Side-chain changes in a minibinder against a phage integrase

The target is a phage integrase from Enterobacterales.

Target sequence: MFVGYFVHIHTIDKVKCRVFILTQLNINQRQRLWALMDTHTRQPLLYPLIYLIDHLALRSSATQSASLQALKFFYEFWHQKHGVTFCFSFYSSNHNPLIAIDELTAFFHYLENTHLYVPALTIRSTTQTTPQRCTNIRHVHSVIRFIRYLINTYISPRYIDGTPKELTRLATQLTGRLSIHKAEFPYSYPFSSDEQWHDP

Starting binder sequence: GLSEEQKEALNGLKSEFAVAALASFMLAQAFKYAGEEEARRNFEEIKAIIREKFPEEFAEELVEALEGFFEQLKPFFNLLRQ

This is the structural model for those sequences.
């Protein structure tokens, strides 16, 4: 029997076909949350789960499901491209958020390509199908918010002695890199109502 | 230990998959906010509920999966305790 995080994830992540689903949790009579599940392990994806616990649980059910749906697509993209889950990649990189930041453009192209990863041979030059493009941009922004959470939570030392000041500098630099990528995905219209992402 | 509300929530679910999802959430939340010892006590109660709810074959398969998940929480939350 496999035990421990790395042995379990490594073995399971090599499964050729991987299916992730959203499921609703009824925590109690007043609290209902969404979770992003890996159907092969019958477990939640760990980093999305902690993101839910720390951040998304404070948001509306619609916000939770929309955010986790975008993460579902990101995990599907990651598995198609890298053959493992993002959980495995992020942990194996010693929590290096650049691995995700550097994939945002490829993820957007994956969404534009009807959720099909095409190895670096072709980047679709498209005049866009406007409603789908707006939806895809929203998915990318949801992933960007998740990456920002990861930066703020897991900027563990890679070459830093762990002083709070140096960790703050690293987090600031990574957030700056993320902002540059965010600027590549502008919304088409100003937000004015419930059709926008809301943070309370 | 599990609150009565948490026990009711688990007992009210019919699907193995739904139970796995809720149990995992409860364990991660307990581990984060109450620590490993409380999460482990909760897990023993969760395992007992699962074994009572489902036929032995399904119950033990589910318990085994949750044991693997629980072992993931230890190194993960050590990184969060800075």
């Amino acid at each position: 029997m496999f035990v421990g995080y790395f042995v379990h994830i490594h073995t399971i992540d090599k499964v050729k076909c991987r299916v992730f689903i959203l499921t609703q949790l009824n925590i109690n009579q007043r609290q209902r949350l969404w979770a992003l599940m890996d159907t092969h392990t019958r477990q939640p994806l760990l980093y999305p789960l902690i993101y839910l616990i720390d951040h998304l649980a404070l948001r509306s059910s619609a916000t939770q499901s929309a955010s986790l749906q975008a993460l579902k697509f990101f995990y599907e993209f990651w598995h198609q491209k890298h053959g493992v889950t993002f959980c495995f990649s992020f942990y194996s990189s010693n929590h290096n958020p650049l691995i995700a930041i550097d994939e945002l453009t490829a993820f957007f192209h994956y969404l534009e390509n009807t959720h099909l990863y095409v190895p670096a041979l072709t980047i679709r030059s498209t005049t866009q199908t406007t409603p789908q493009r707006c939806t895809n941009i929203r998915h990318v922004h949801s992933v960007i918010r998740f990456i920002r959470y990861l930066i703020n939570t897991y900027i563990s030392p890679r070459y830093i002695d762990g002083t709070p000041k140096e960790l703050t500098r690293l987090a600031t630099q990574l957030t700056g890199r993320l902002s540059i990528h965010k600027a590549e995905f502008p919304y088409s219209y100003p937000f004015s109502s419930d059709e926008q992402w809301h943070d309370p | 230990g599990l609150s009565e509300e948490q026990k009711e929530a688990l007992n009210g679910l019919k699907s193995e998959f739904a139970v796995a999802a809720l149990a995992s959430f409860m364990l991660a939340q307990a581990f984060k906010y109450a620590g490993e010892e409380e999460a482990r006590r909760n897990f023993e109660e969760i395992k007992a509920i699962i074994r009572e709810k489902f036929p032995e074959e399904f119950a033990e398969e589910l318990v085994e999966a949750l044991e693997g998940f629980f072992e993931q929480l230890k190194p993960f939350f050590n990184l969060l305790r800075q």

All the structures and effects described here are predicted by modelling, and none has been tested at the bench.

The binder bearing A21E and F69S is predicted to stick to the target far worse than the starting design, our first reference. In the reference, binder A21 on helix 2 sits against target L25 and M37, while binder F69 on helix 4 touches target Q43 and L49. The variant has no reliable docked arrangement. Burying a carboxylate among nonpolar side chains is a plausible cause, but the two changes cannot be separated, and neither is kept.

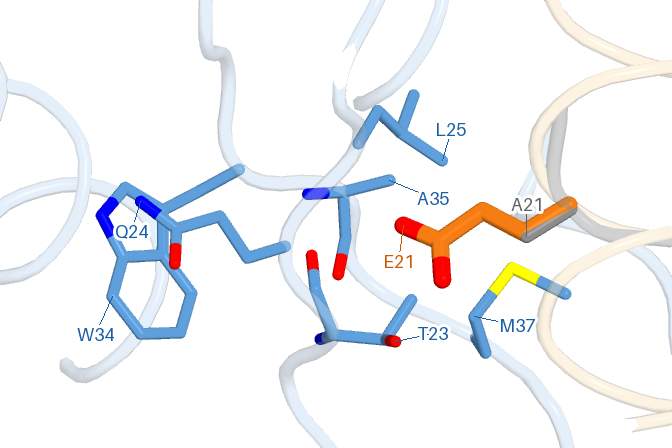
A21E overlaid on the reference pose near target L25, A35 and M37, with the old side chain gray, the new one orange and target residues blue. In every panel, a dashed line is a polar contact in that particular model; only those that persist from model to model count as bonds in the text.

It would seem that A20D with F25L leaves predicted affinity about where it was. Both are on helix 2, where position 20 only grazes the target. Binder F25 covers a hydrophobic patch of target L25, I27, L33, L52 and I53, whereas the leucine reaches target L49 and I53. Binder Q29 also settles against target I53, perhaps offsetting the lost ring. The reference stays.

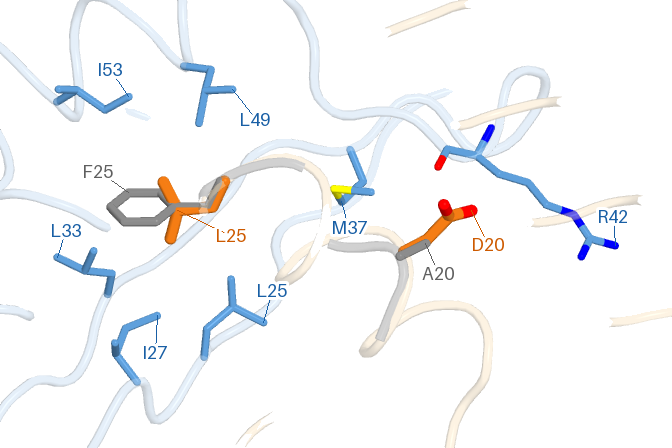
F25L and A20D with target L25, I27, L33, M37, R42, L49 and I53.

With F25S, the binder is a comparable hit to the reference in the model. Serine retains only target L33 from that patch, while binder Q29 picks up target I53 and binder F69 picks up target L46. The ring therefore appears dispensable despite its broad footprint, though serine offers no reason to switch.

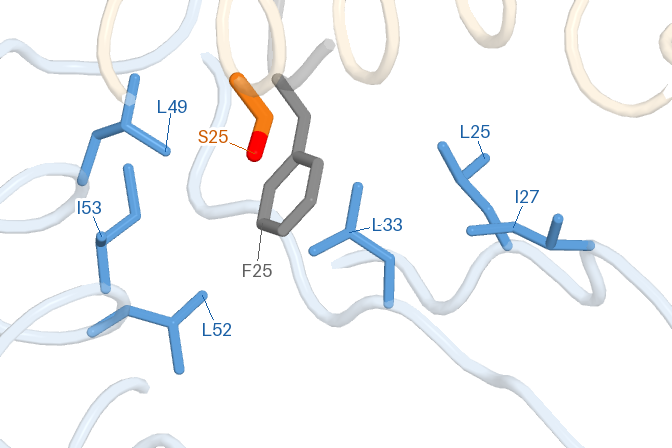
F25S among target L25, I27, L33, L49, L52 and I53.

So, the Y33K variant versus the reference: they are predicted to bind about the same. Binder Y33, on helix 2, merely brushes target I53 and D54, and the lysine finds no lasting partner. A positive charge near an aspartate does not guarantee a salt bridge. Tyrosine stays.

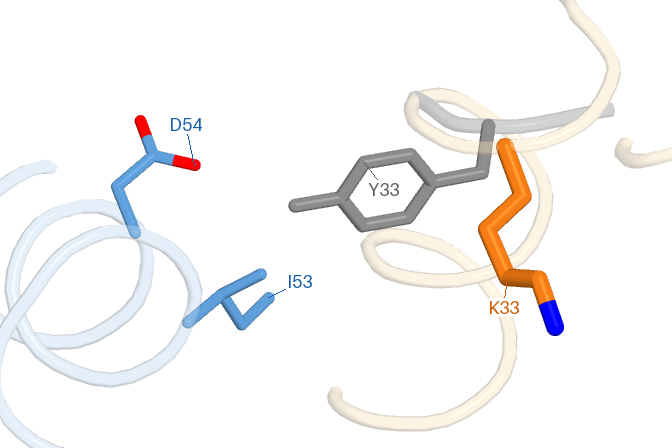
Y33K near target I53 and D54.

Against the target, the S24L variant is predicted to perform far worse than the reference. Binder S24, on helix 2, lies against target P44, and with leucine there the binder cannot be placed with confidence. The likely reason is space: a rigid proline can do little to make room for a larger, branched neighbour. Serine is retained.

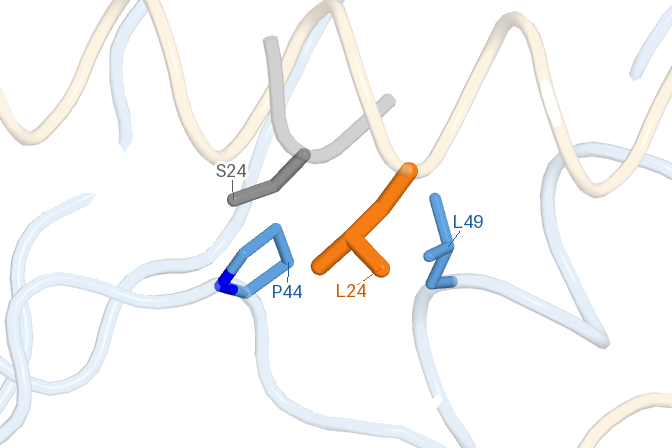
S24L beside target P44 and L49.

The F58L change helps predicted binding and becomes part of the reference. On helix 4, the phenylalanine has no persistent target contact, and the leucine only skims target R42. These contacts do not explain the gain.

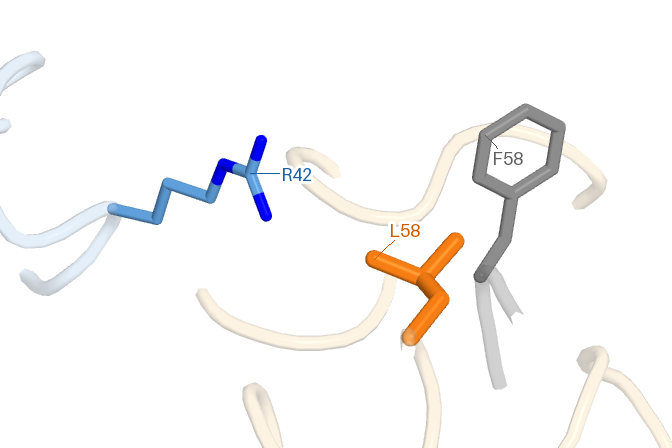
F58L with target R42.

The binder bearing L73F is expected to stick less well than this new reference. Binder L73, on helix 4, lightly touches target L46, and phenylalanine presses against it more fully. Meanwhile target I50 loses binder F77 and gains binder L80, suggesting that the extra bulk shifts how this end of the helix sits. The change is dropped.

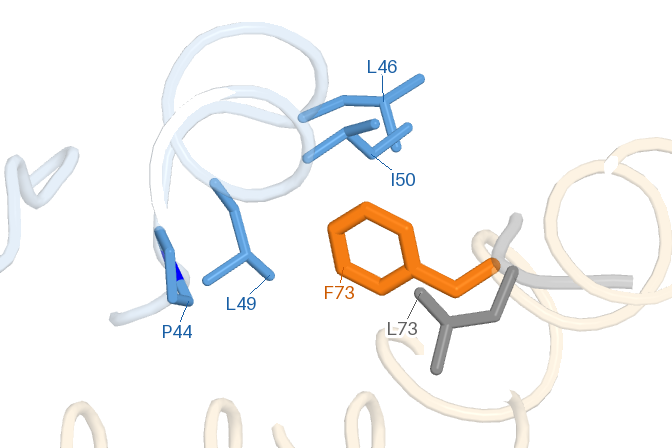
L73F near target P44, L46, L49 and I50.

It would seem that F76H leaves computed affinity higher, so it is carried forward. On helix 4, binder F76 rests on target Y47, I50, T153 and Y154. Histidine keeps the I50 contact and hydrogen bonds to Y154. A smaller ring with polar nitrogens probably suits this spot, where hydrophobic surface meets hydroxyl-bearing side chains.

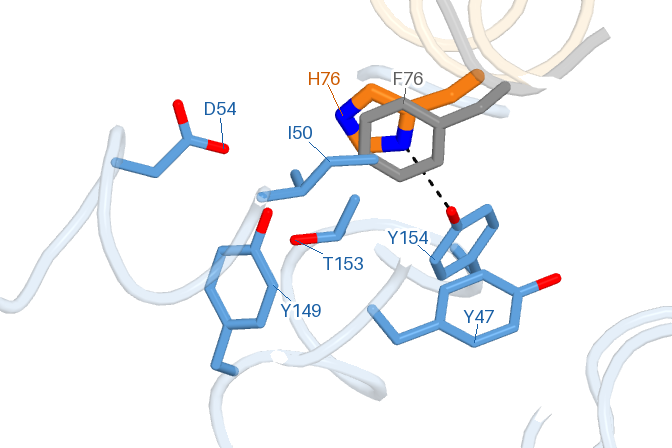
F76H with target Y47, I50, T153 and Y154.

With L73Y, the binder is a weaker predicted hit than the reference, so leucine stays. Tyrosine turns the light touch on target L46 into packing with L46 and L49, but binder F25 loses the contact it has with target L49 in the current reference. Both aromatics tried here rearrange other contacts, which suggests crowding.

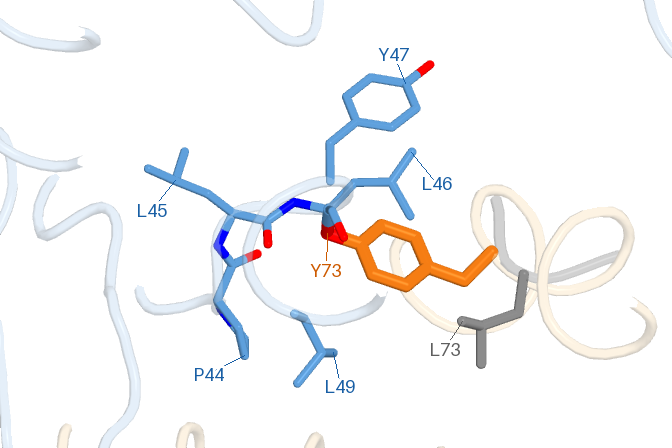
L73Y near target P44, L46, Y47 and L49.

So, the E16P and L80Q variant versus the reference: it is predicted to bind more weakly, and is set aside. Binder position 16 loses a faint contact with target R42, and position 80 no longer rests on target Y159, although the backbone of binder F77 gains a hydrogen bond to target R158. Proline may disturb helix 2, and glutamine makes helix 4 less hydrophobic at its end. Either could be responsible.

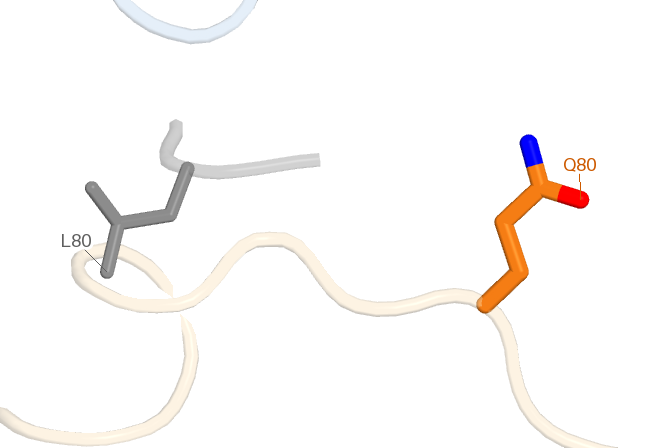
L80Q with the earlier binder overlaid on the variant's pose and no target residue near enough to draw.

Against the target, the F25I and F69T variant is modelled to perform better than the reference, and both changes are kept. Binder position 25 moves from target I27, L33, L49 and I53 to L33, L52 and I53, and binder A28 now meets target I53 too. Binder position 69 trades packing against target L46 and L49 for a hydrogen bond to target Q43. Smaller side chains may let the helices seat more closely, but neither change can be credited alone.

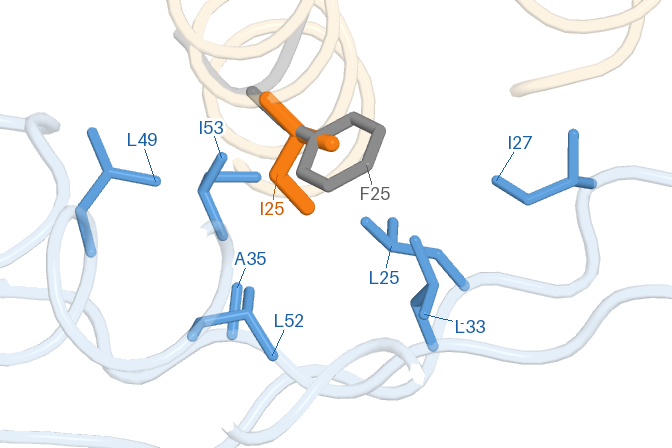
F25I among target I27, L33, L49, L52 and I53.

Together, A21V and F77H hurt predicted binding badly and are not kept. Valine touches the same target L25 and M37 as alanine, so its added bulk finds no new partner and may strain a snug fit. On helix 4, binder F77 now leans on target I53, a contact that histidine gives up.

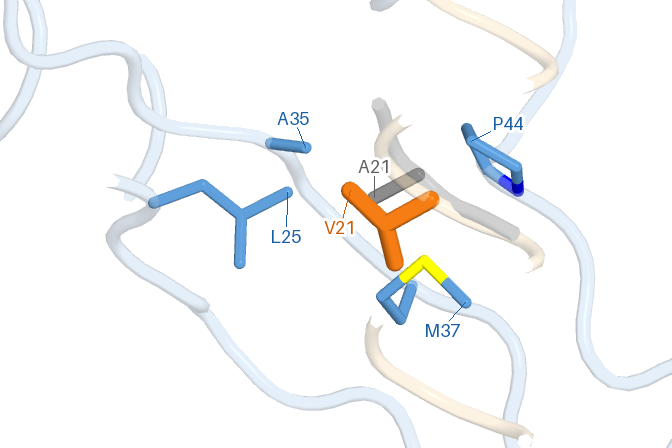
A21V with target L25, A35, M37 and P44.

The binder bearing A21V and F77L is also predicted to stick far worse, leaving the reference unchanged. Valine again meets target L25 and M37, and leucine, though hydrophobic, also fails to hold target I53. Binder F17 loses target R42, and binder I25 loses target L52. Both variants add the valine and remove F77, so the cause remains open.

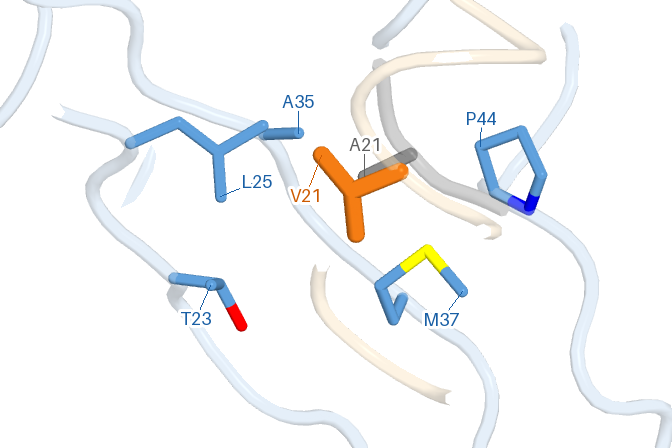
A21V with target T23, L25, A35, M37 and P44.

It would seem that I25M with A65D leaves predicted affinity much lower, and neither is adopted. Methionine keeps target L33 but leaves target L52 and I53 for target L25 and A35. On helix 4, aspartate at position 65 still touches target Q43 and forms a salt bridge with target R42, but the backbone hydrogen bond to Q43 disappears. The new charge pair apparently cannot make up for what the two changes disturb.

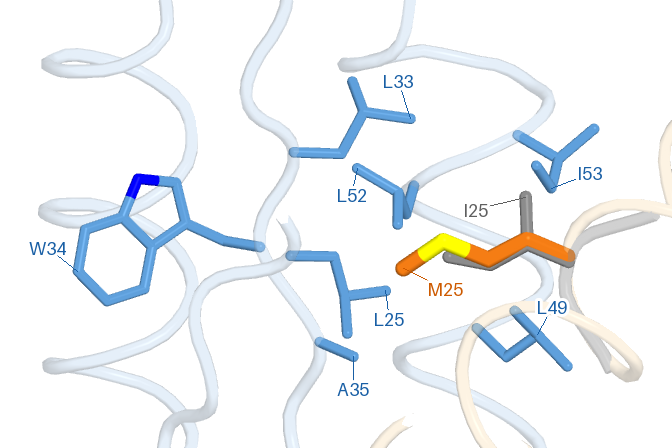
I25M among target L25, L33, A35, L52 and I53.

With A21M and Q29E, the binder is a far weaker predicted hit, and the reference stands. Methionine extends beyond target L25 and M37 to T23 and A35. Further along helix 2, glutamate lies against target I53, which glutamine only brushes. The methionine may prop the helix away, or the charge may sit poorly on a hydrophobic side chain.

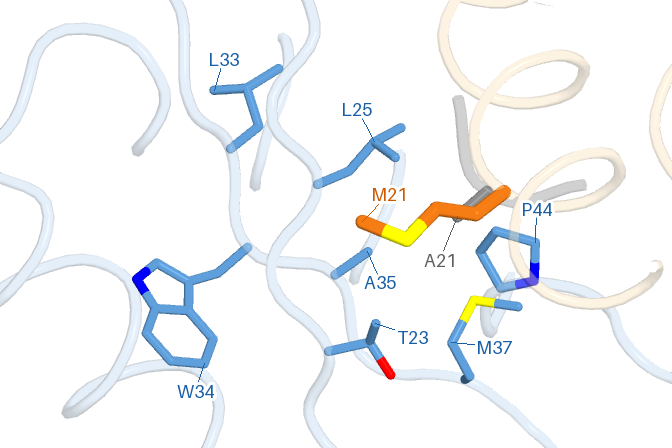
A21M with target T23, L25, A35 and M37.

So, the M26Y and E61K variant versus the reference: it is predicted to bind tighter, and both changes are kept. On helix 2, binder M26 has no stable target partner, while tyrosine just reaches target I27. On helix 4, lysine gives up the salt bridge from binder E61 to target R42. Binder F17 gains target I21, and binder A65 shifts its packing from target Q43 to R42. The benefit may be indirect, since the changed residues' own contacts do not account for it.

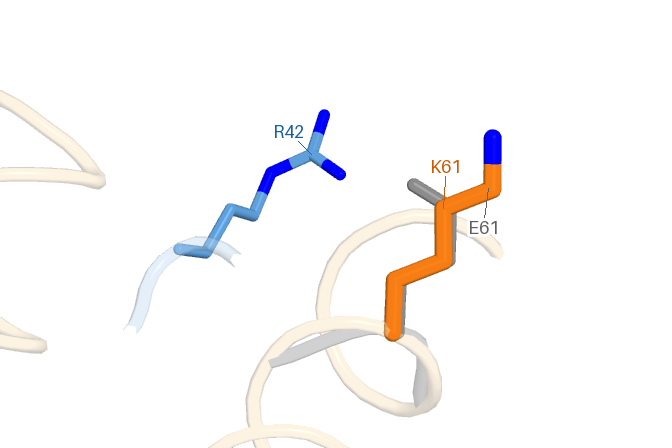
E61K near target R42, with the earlier binder overlaid on the variant's pose.

That variant is the best overall. It carries F25I, M26Y, F58L, E61K, F69T and F76H, and is predicted to bind far better than the start.

Final binder sequence: GLSEEQKEALNGLKSEFAVAALASIYLAQAFKYAGEEEARRNFEEIKAIIREKFPEELAEKLVEALEGTFEQLKPHFNLLRQ

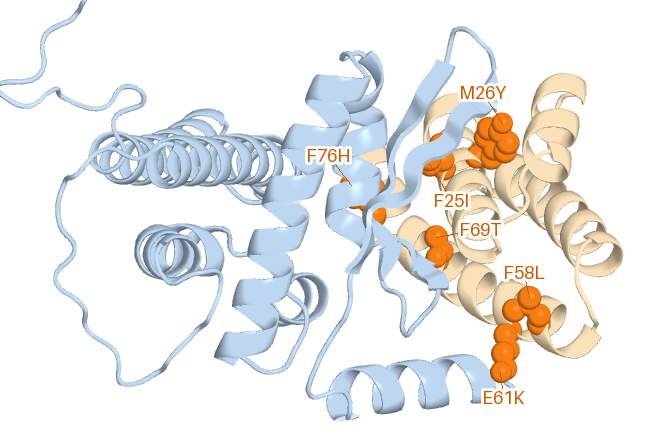
The final complex, with the target pale blue, the binder pale orange and side chains that differ from the start as orange spheres.

The predictions favor a helix 2 that lays a compact, mostly nonpolar face on the target. Binder F17 meets target I21, T39 and R42, binder L22 meets target L25 and I27, and binder I25 and A28 share the patch around target I53, where an aromatic is unnecessary. Small residues are favored at binder 24, against target P44, and probably at binder 21, against target L25 and M37, although position 21 is never changed alone. Salt bridges flank this face, from binder E16 to target R42 and from binder K32 to target D54.

On helix 4, the predictions favor binder A65 with its backbone hydrogen bond to target Q43, binder Q72 and L73 against target L46, and a hydrogen-bonding histidine at binder 76 facing target Y154. They argue against bulk at binder 24 and aromatics at 73. With less certainty, because the changes come in pairs, they also argue against enlarging binder A21, replacing F77, or introducing proline at 16, glutamine at 80, or an acid at 29 or 65.